User: The target is Sporulation protein from Bacillota.

Target sequence: MSKIRKSPQKQTAIRAKEAFTESLRLPRDVMLGASILTLIGDTELLVENYRGILEYTQECILLQGKHTRIRIEGCCLKIVYYTNEDMKIAGKISGVRYL

Starting minibinder: GEYIIDISEEFKKLKNEEKFLLELFQIVDEVHDKYKALGKDVSIKVLIEPEEEKGKGIVIEKLNIVVEPKDEDVYKELKEKLDKLVEKIKKLEQ

This is the structural model for those sequences.
């Protein structure tokens, strides 16, 4: 049952996708813990399903995903909050690279 | 060269890793921004080394803060703030 407690903005997007996604088969890897990145312009990045933080500077945040590492590049980067599963990064984002 | 602040052993004893790391990042940001405004070009990097332990999954093996190039003022302020943070979190966990 729906006990996922996500931000209101993300919750709304999930509900819209639920109606559309029932007609599609998503890859099992996506459902088994692929990291999900939601970029709002070039100033906010929400990361879901990451496994850990490996490196932090104001120009580079390196995260461990299940199968890949995710490098967020930019300037004035700050981690606004994070939990075991979700993280919000703010700043000026110039790139996201998979390693 | 560089100065390294190794807080791996202190970090492993803490129960609330998320709160500690968030406050650590805030301290790093504060110190970096202060000294950049004073004209210093000093990098402060937080390095977190995970390790998989049998029966425990992934744990944090090392937590280092690197100041490069060497700068005594940046290092001392950072070290002082980090020591206070460790003590603060230990008290909250009591």
């Amino acid at each position: 049952m729906s006990k996922i407690r996500k931000s209101p903005q993300k919750q709304t997007a999930i509900r819209a996708k639920e109606a559309f996604t029932e007609s599609l088969r998503l890859p099992r890897d996506v459902m088994l813990g692929a990291s999900i990145l939601t970029l709002i312009g070039d100033t906010e990045l929400l990361v879901e399903n990451y496994r850990g933080i490996l490196e932090y500077t104001q120009e580079c945040i390196l995260l461990q995903g299940k199968h890949t590492r995710i490098r967020i590049e930019g300037c004035c980067l700050k981690i606004v909050y994070y939990t075991n599963e979700d993280m919000k990064i703010a700043g000026k984002i110039s790139g996201v690279r998979y390693l | 060269g560089e100065y390294i602040i190794d807080i791996s052993e202190e970090f492993k004893k803490l129960k609330n890793e998320e709160k500690f790391l968030l406050e650590l990042f805030q301290i790093v940001d504060e110190v970096h921004d202060k000294y950049k405004a004073l004209g210093k070009d000093v990098s402060i990097k937080v390095l977190i080394e995970p390790e998989e332990e049998k029966g425990k999954g992934i744990v944090i093996e090392k937590l280092n803060i690197v100041v490069e190039p060497k700068d005594e003022d940046v290092y001392k302020e950072l070290k002082e703030k980090l020591d206070k943070l460790v003590e603060k979190i230990k008290k909250l966990e009591q």

Advisor: Every structure and outcome here reflects a computed view of the interface, not a laboratory measurement.

User: Assess whether mutating the binder's Val46 to Tyr and Ile58 to Trp damages binding.

Advisor: It does; predicted binding suffers badly. Val46, in the binder's second strand, pairs its backbone with target Tyr56 and rests against that residue, while Ile58, in the third strand, touches target Arg51. The variant has no reliable placement on the target. Either large ring may crowd the interface.

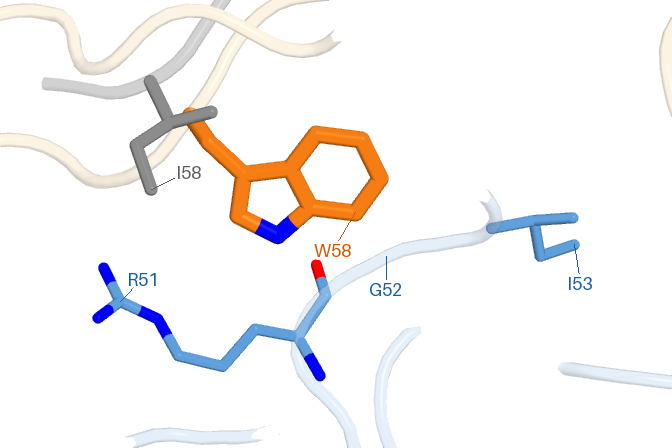
Ile58 to Trp is overlaid on the parent pose, with the old side chain gray, the new one orange, and target Arg51, Gly52 and Ile53 blue. In every panel, a dashed line is a polar contact in that particular model; the text follows the consensus of the predictions, so the two can differ.

User: If Glu18 to Trp and Leu47 to Tyr were the only differences from the parent sequence, would binding remain the same?

Advisor: No, it is predicted to fall sharply. Glu18, in the binder's second helix, lies against target Tyr82 and Thr83, with hydrogen bonds to Tyr82 and the Asn84 backbone. Binder Leu47, in the second strand, meets target Glu55. With both replaced, the pose is too uncertain to show which matters more.

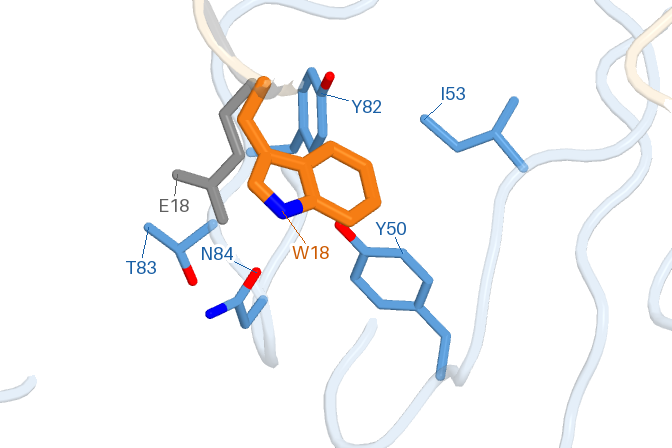
Glu18 to Trp is overlaid on the parent pose near target Tyr82, Thr83 and Asn84.

User: Is Phe25 to Ser with Asp29 to Glu harmful or helpful?

Advisor: Very harmful, the predictions suggest, and no clear binding mode remains. Both sit in the binder's second helix. Phe25 covers target Ile53, Tyr56 and Ile79, while Asp29 hydrogen-bonds to target Tyr56 and Gln58 and forms a salt bridge with Lys78. Serine probably leaves the hydrophobic patch uncovered, and the longer glutamate may overshoot its partners.

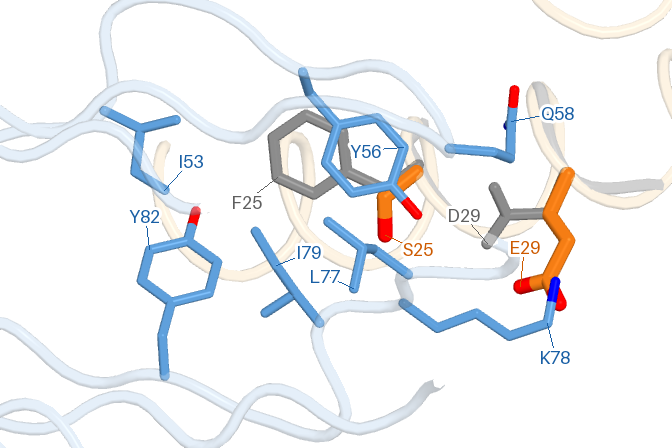
Phe25 to Ser and Asp29 to Glu are overlaid on the parent pose beside target Ile53, Tyr56, Gln58 and Ile79.

User: Does the variant with Leu21 to Trp and Pro50 to Val lose affinity?

Advisor: Yes, much of the predicted affinity is lost. In the parent sequence, Leu21 of the second helix leans on target Tyr82, and Pro50 of the second strand on target Leu54. The variant cannot be placed with confidence. Tryptophan may be too bulky, but valine's effect cannot be separated out.

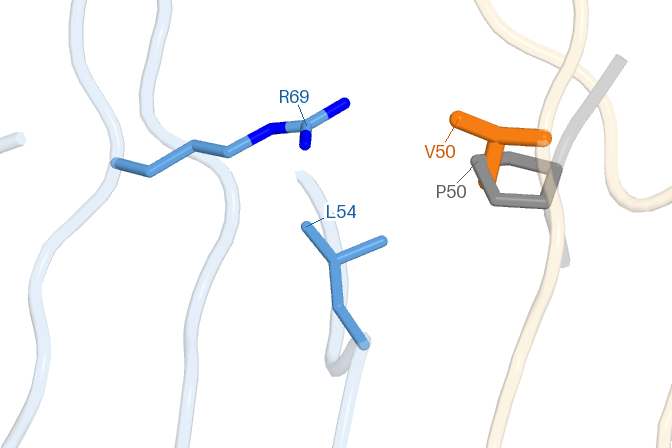
Pro50 to Val is shown with target Leu54 and Arg69.

User: Do Glu17 to Leu and Asp29 to Ser give better affinity than the parent sequence has?

Advisor: No, predicted affinity is poorer, and the pose is uncertain. Glu17, in the binder's second helix, only grazes target Tyr82. The likelier cost is losing Asp29, since serine is shorter and has no charge to offer target Lys78.

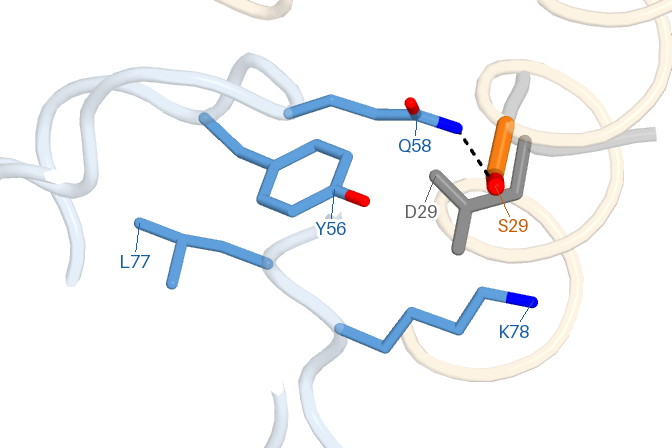
Asp29 to Ser is shown with target Tyr56, Gln58 and Lys78.

User: Assess whether Glu18 to Val with Ile44 to Phe damages binding.

Advisor: It does; modelled binding suffers severely, with no dependable pose. Valine lacks the reach of binder Glu18 toward target Thr83 and Asn84, and it suits helices less well. Ile44, in the binder's second strand, skims target Tyr56, Thr57 and Gln58, where a ring may not fit.

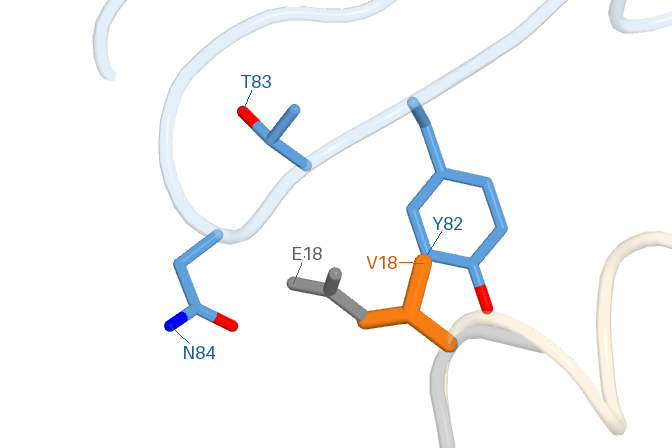
Glu18 to Val is overlaid on the parent pose by target Tyr82, Thr83 and Asn84.

User: If His32 to Tyr and Ile89 to Tyr were the only changes, would binding remain the same?

Advisor: No, it is predicted to increase greatly, and this variant becomes the parent sequence. His32, in the binder's second helix, rests on target Gln58. Tyrosine keeps that contact and adds a hydrogen bond to target Glu59, plausibly because its hydroxyl reaches farther. Position 89, in the binder's third helix, makes no lasting target contact before or after, though it could contribute indirectly.

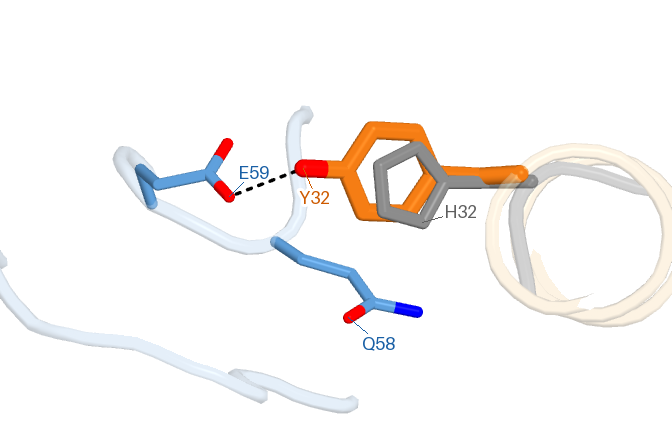
His32 to Tyr is shown with target Gln58 and Glu59.

User: Is Leu21 to Phe with Tyr32 to Phe harmful or helpful?

Advisor: Harmful, according to the predictions. Binder Phe21 still meets target Tyr82, and Phe32 still meets target Gln58, but the hydrogen bond to target Glu59 disappears. Binder Leu22 also loses contact with target Ile79. This supports a role for the tyrosine hydroxyl, although the mutation at 21 may share the blame.

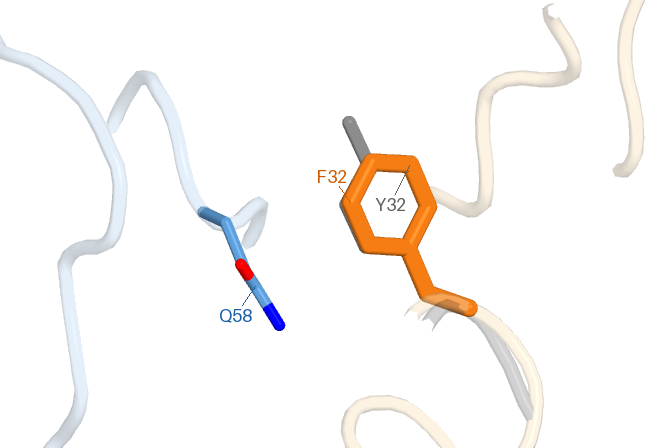
Tyr32 to Phe is shown by target Gln58, with the parent overlaid on the variant's pose.

User: Does the variant with Asp29 to Met and Ile44 to Trp lose affinity?

Advisor: Yes, a large loss is predicted, and its placement is unresolved. Methionine cannot reproduce the hydrogen bonds from binder Asp29 to target Tyr56 and Gln58. Tryptophan may also be too large where binder Ile44 merely brushes target Tyr56 and Thr57.

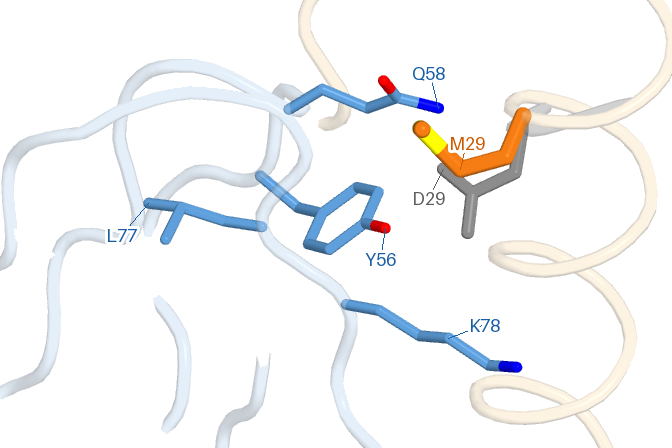
Asp29 to Met is overlaid on the parent pose near target Tyr56, Gln58 and Lys78.

User: Do Phe25 to Leu and Val46 to Ile give better affinity than the parent sequence has?

Advisor: No, computed affinity is far poorer, with no convincing pose. Both mutations preserve hydrophobicity, but binder Phe25 and Val46 both press on target Tyr56, so shape may matter too. Leucine gives up the flat ring, and isoleucine adds bulk right where the backbones pair.

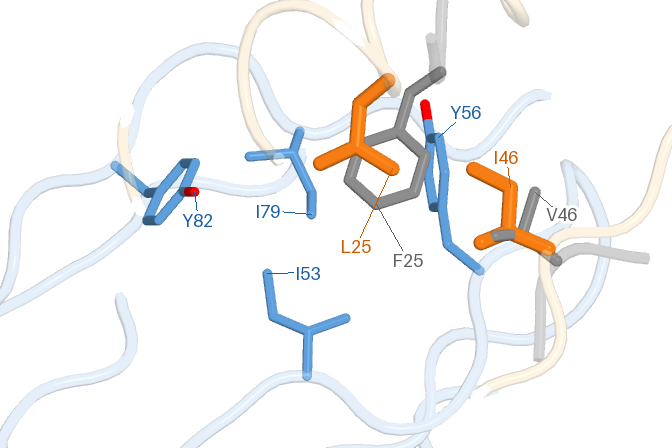
Phe25 to Leu and Val46 to Ile are shown with target Ile53, Tyr56 and Ile79.

User: Assess whether Phe25 to His with Val46 to Ala damages binding.

Advisor: It does; predicted binding suffers greatly, and the binder has no well-defined position. Histidine keeps a ring, but a smaller, more polar one that probably suits target Ile53 and Ile79 poorly. Alanine could still pair its backbone with target Tyr56, yet offers less surface to bury.

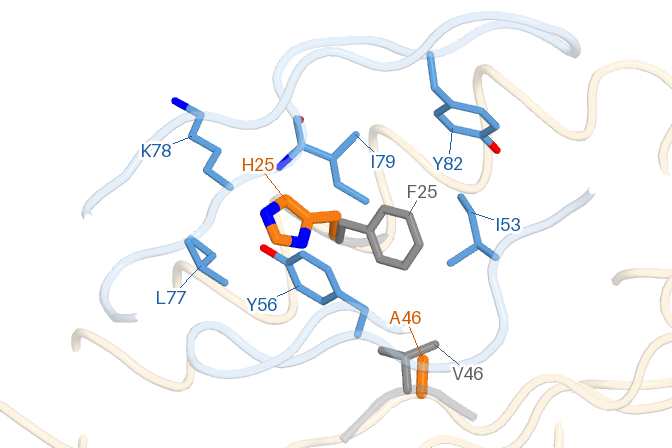
Phe25 to His and Val46 to Ala are overlaid on the parent pose beside target Ile53, Tyr56 and Ile79.

User: If Glu18 to Asp and Tyr32 to Pro were the only differences, would binding remain the same?

Advisor: No, it is expected to drop steeply. Binder Asp18 keeps its contacts with target Tyr82 but no longer reaches Thr83 or Asn84. Pro32 hardly meets target Gln58 and loses the bond to Glu59. The binder shifts, bringing its Val28 against target Tyr56, while its Asp29 loses the hydrogen bond to target Gln58. Proline, lacking a backbone amide hydrogen, may distort the helix.

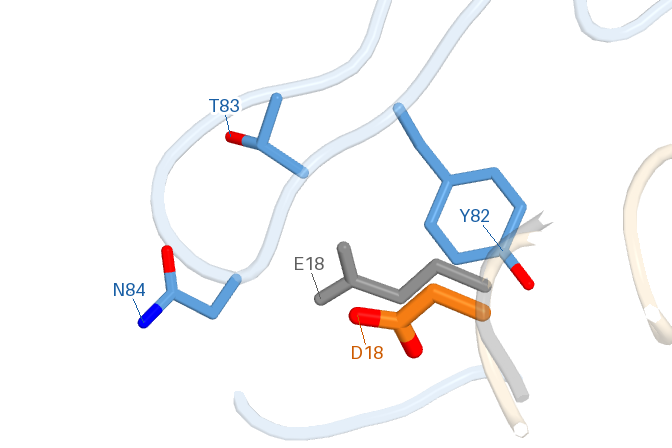
Glu18 to Asp is shown with target Tyr82, Thr83 and Asn84.

User: Is Pro50 to Leu with Val67 to Ile harmful or helpful?

Advisor: Very helpful, the predictions indicate, and both mutations join the parent sequence. Where binder Pro50 touches only target Leu54, leucine also reaches Gly52 and Gln64. Binder Ile58 regains contact with target Arg51 as well. Leucine's length may be the advantage, one that the earlier valine lacks. Position 67, in the binder's third strand, has no consistent target contact with either residue, but an effect through the fold remains possible.

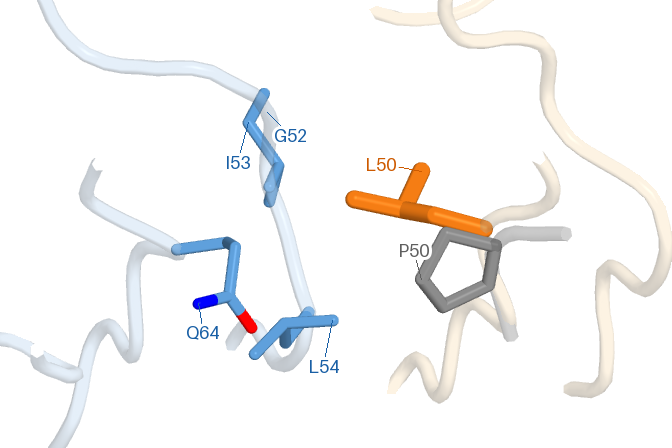
Pro50 to Leu is shown with target Gly52, Leu54 and Gln64.

User: Does the variant with Tyr32 to Thr and Val59 to Ile lose affinity?

Advisor: Yes, predicted affinity is lost. Binder Thr32 touches target Gln58 but makes no bond to Glu59, and binder Asp29 loses its hydrogen bond to target Gln58. Salt bridges form from binder Asp29 to target Lys78 and from binder Lys36 to target Glu59, apparently without compensating. Binder position 59, in the third strand, has no stable target contact either way.

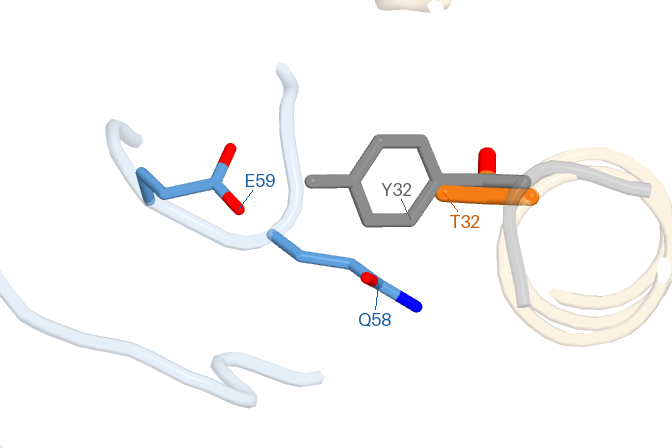
Tyr32 to Thr is shown with target Gln58 and Glu59.

User: Do Phe25 to Met and Leu47 to Phe give better affinity than the parent sequence has?

Advisor: No, modelled affinity is much poorer, and no trustworthy pose emerges. Flexible methionine may cover target Ile53, Tyr56 and Ile79 less well than a rigid ring. Phenylalanine at binder position 47 could also fit badly against target Glu55.

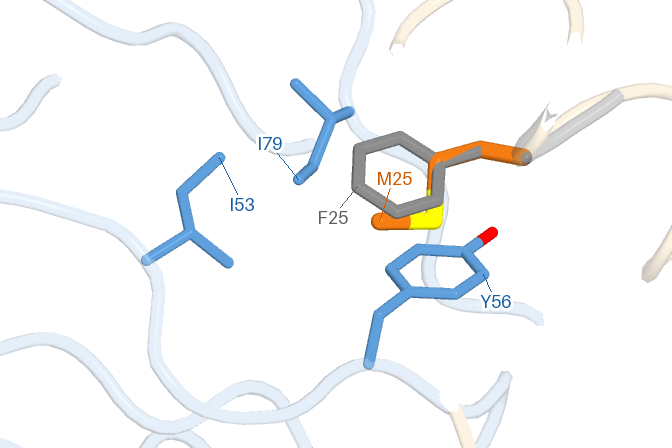
Phe25 to Met is overlaid on the parent pose near target Ile53, Tyr56 and Ile79.

User: Assess whether Glu18 to Arg with Phe25 to Tyr damages binding.

Advisor: It does; predicted binding suffers heavily, leaving the pose in doubt. In this parent sequence, Glu18 simply rests on target Tyr82, and arginine brings extra length and the opposite charge. Tyrosine at binder position 25 may push a hydroxyl into the hydrophobic patch around target Ile53 and Ile79. Either could explain the loss.

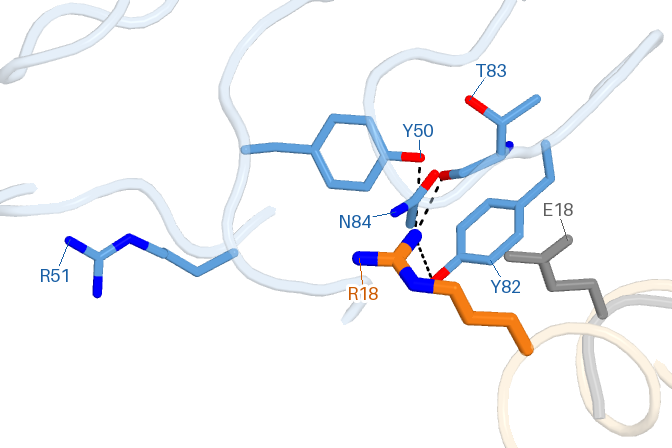
Glu18 to Arg is shown with target Arg51, Tyr82, Thr83 and Asn84.

User: Which design comes out best overall?

Advisor: The one carrying His32 to Tyr, Pro50 to Leu, Val67 to Ile and Ile89 to Tyr. It is predicted to bind far better than the starting design, with a confidently modelled interface.

Its sequence: GEYIIDISEEFKKLKNEEKFLLELFQIVDEVYDKYKALGKDVSIKVLIELEEEKGKGIVIEKLNIVIEPKDEDVYKELKEKLDKLVEKYKKLEQ

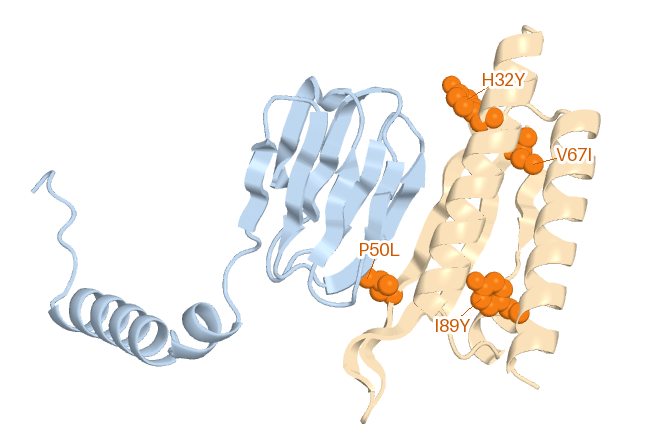
The whole final complex shows the target in pale blue and the binder in pale orange, with side chains that differ from the start as orange spheres.

User: What does this target want from a binder?

Advisor: The predictions favor a strand that pairs with the target's strand, alongside a helix that covers the neighbouring hydrophobic surface. Binder Val46 and Ile48 make the backbone hydrogen bonds to target Tyr56 and Leu54. On the helix, Phe25 covers target Ile53, Tyr56 and Ile79, while binder Glu18, Leu21 and Leu22 gather around target Tyr82.

Around that core, the favored side chains are a short acid at 29 for target Tyr56 and Gln58, tyrosine at 32 to reach target Glu59, and leucine at 50 to span target Gly52, Leu54 and Gln64. Binder Asp33 adds a hydrogen bond to target Gln58, and binder Glu52 a salt bridge to target Arg51.

Because the mutations come in pairs, these individual preferences are inferences. With that limit, the predictions favor keeping the binder's Glu18, Phe25, Asp29 and Val46, avoiding aromatic rings at 21, 44, 47 and 58, and keeping proline out of the contact helix.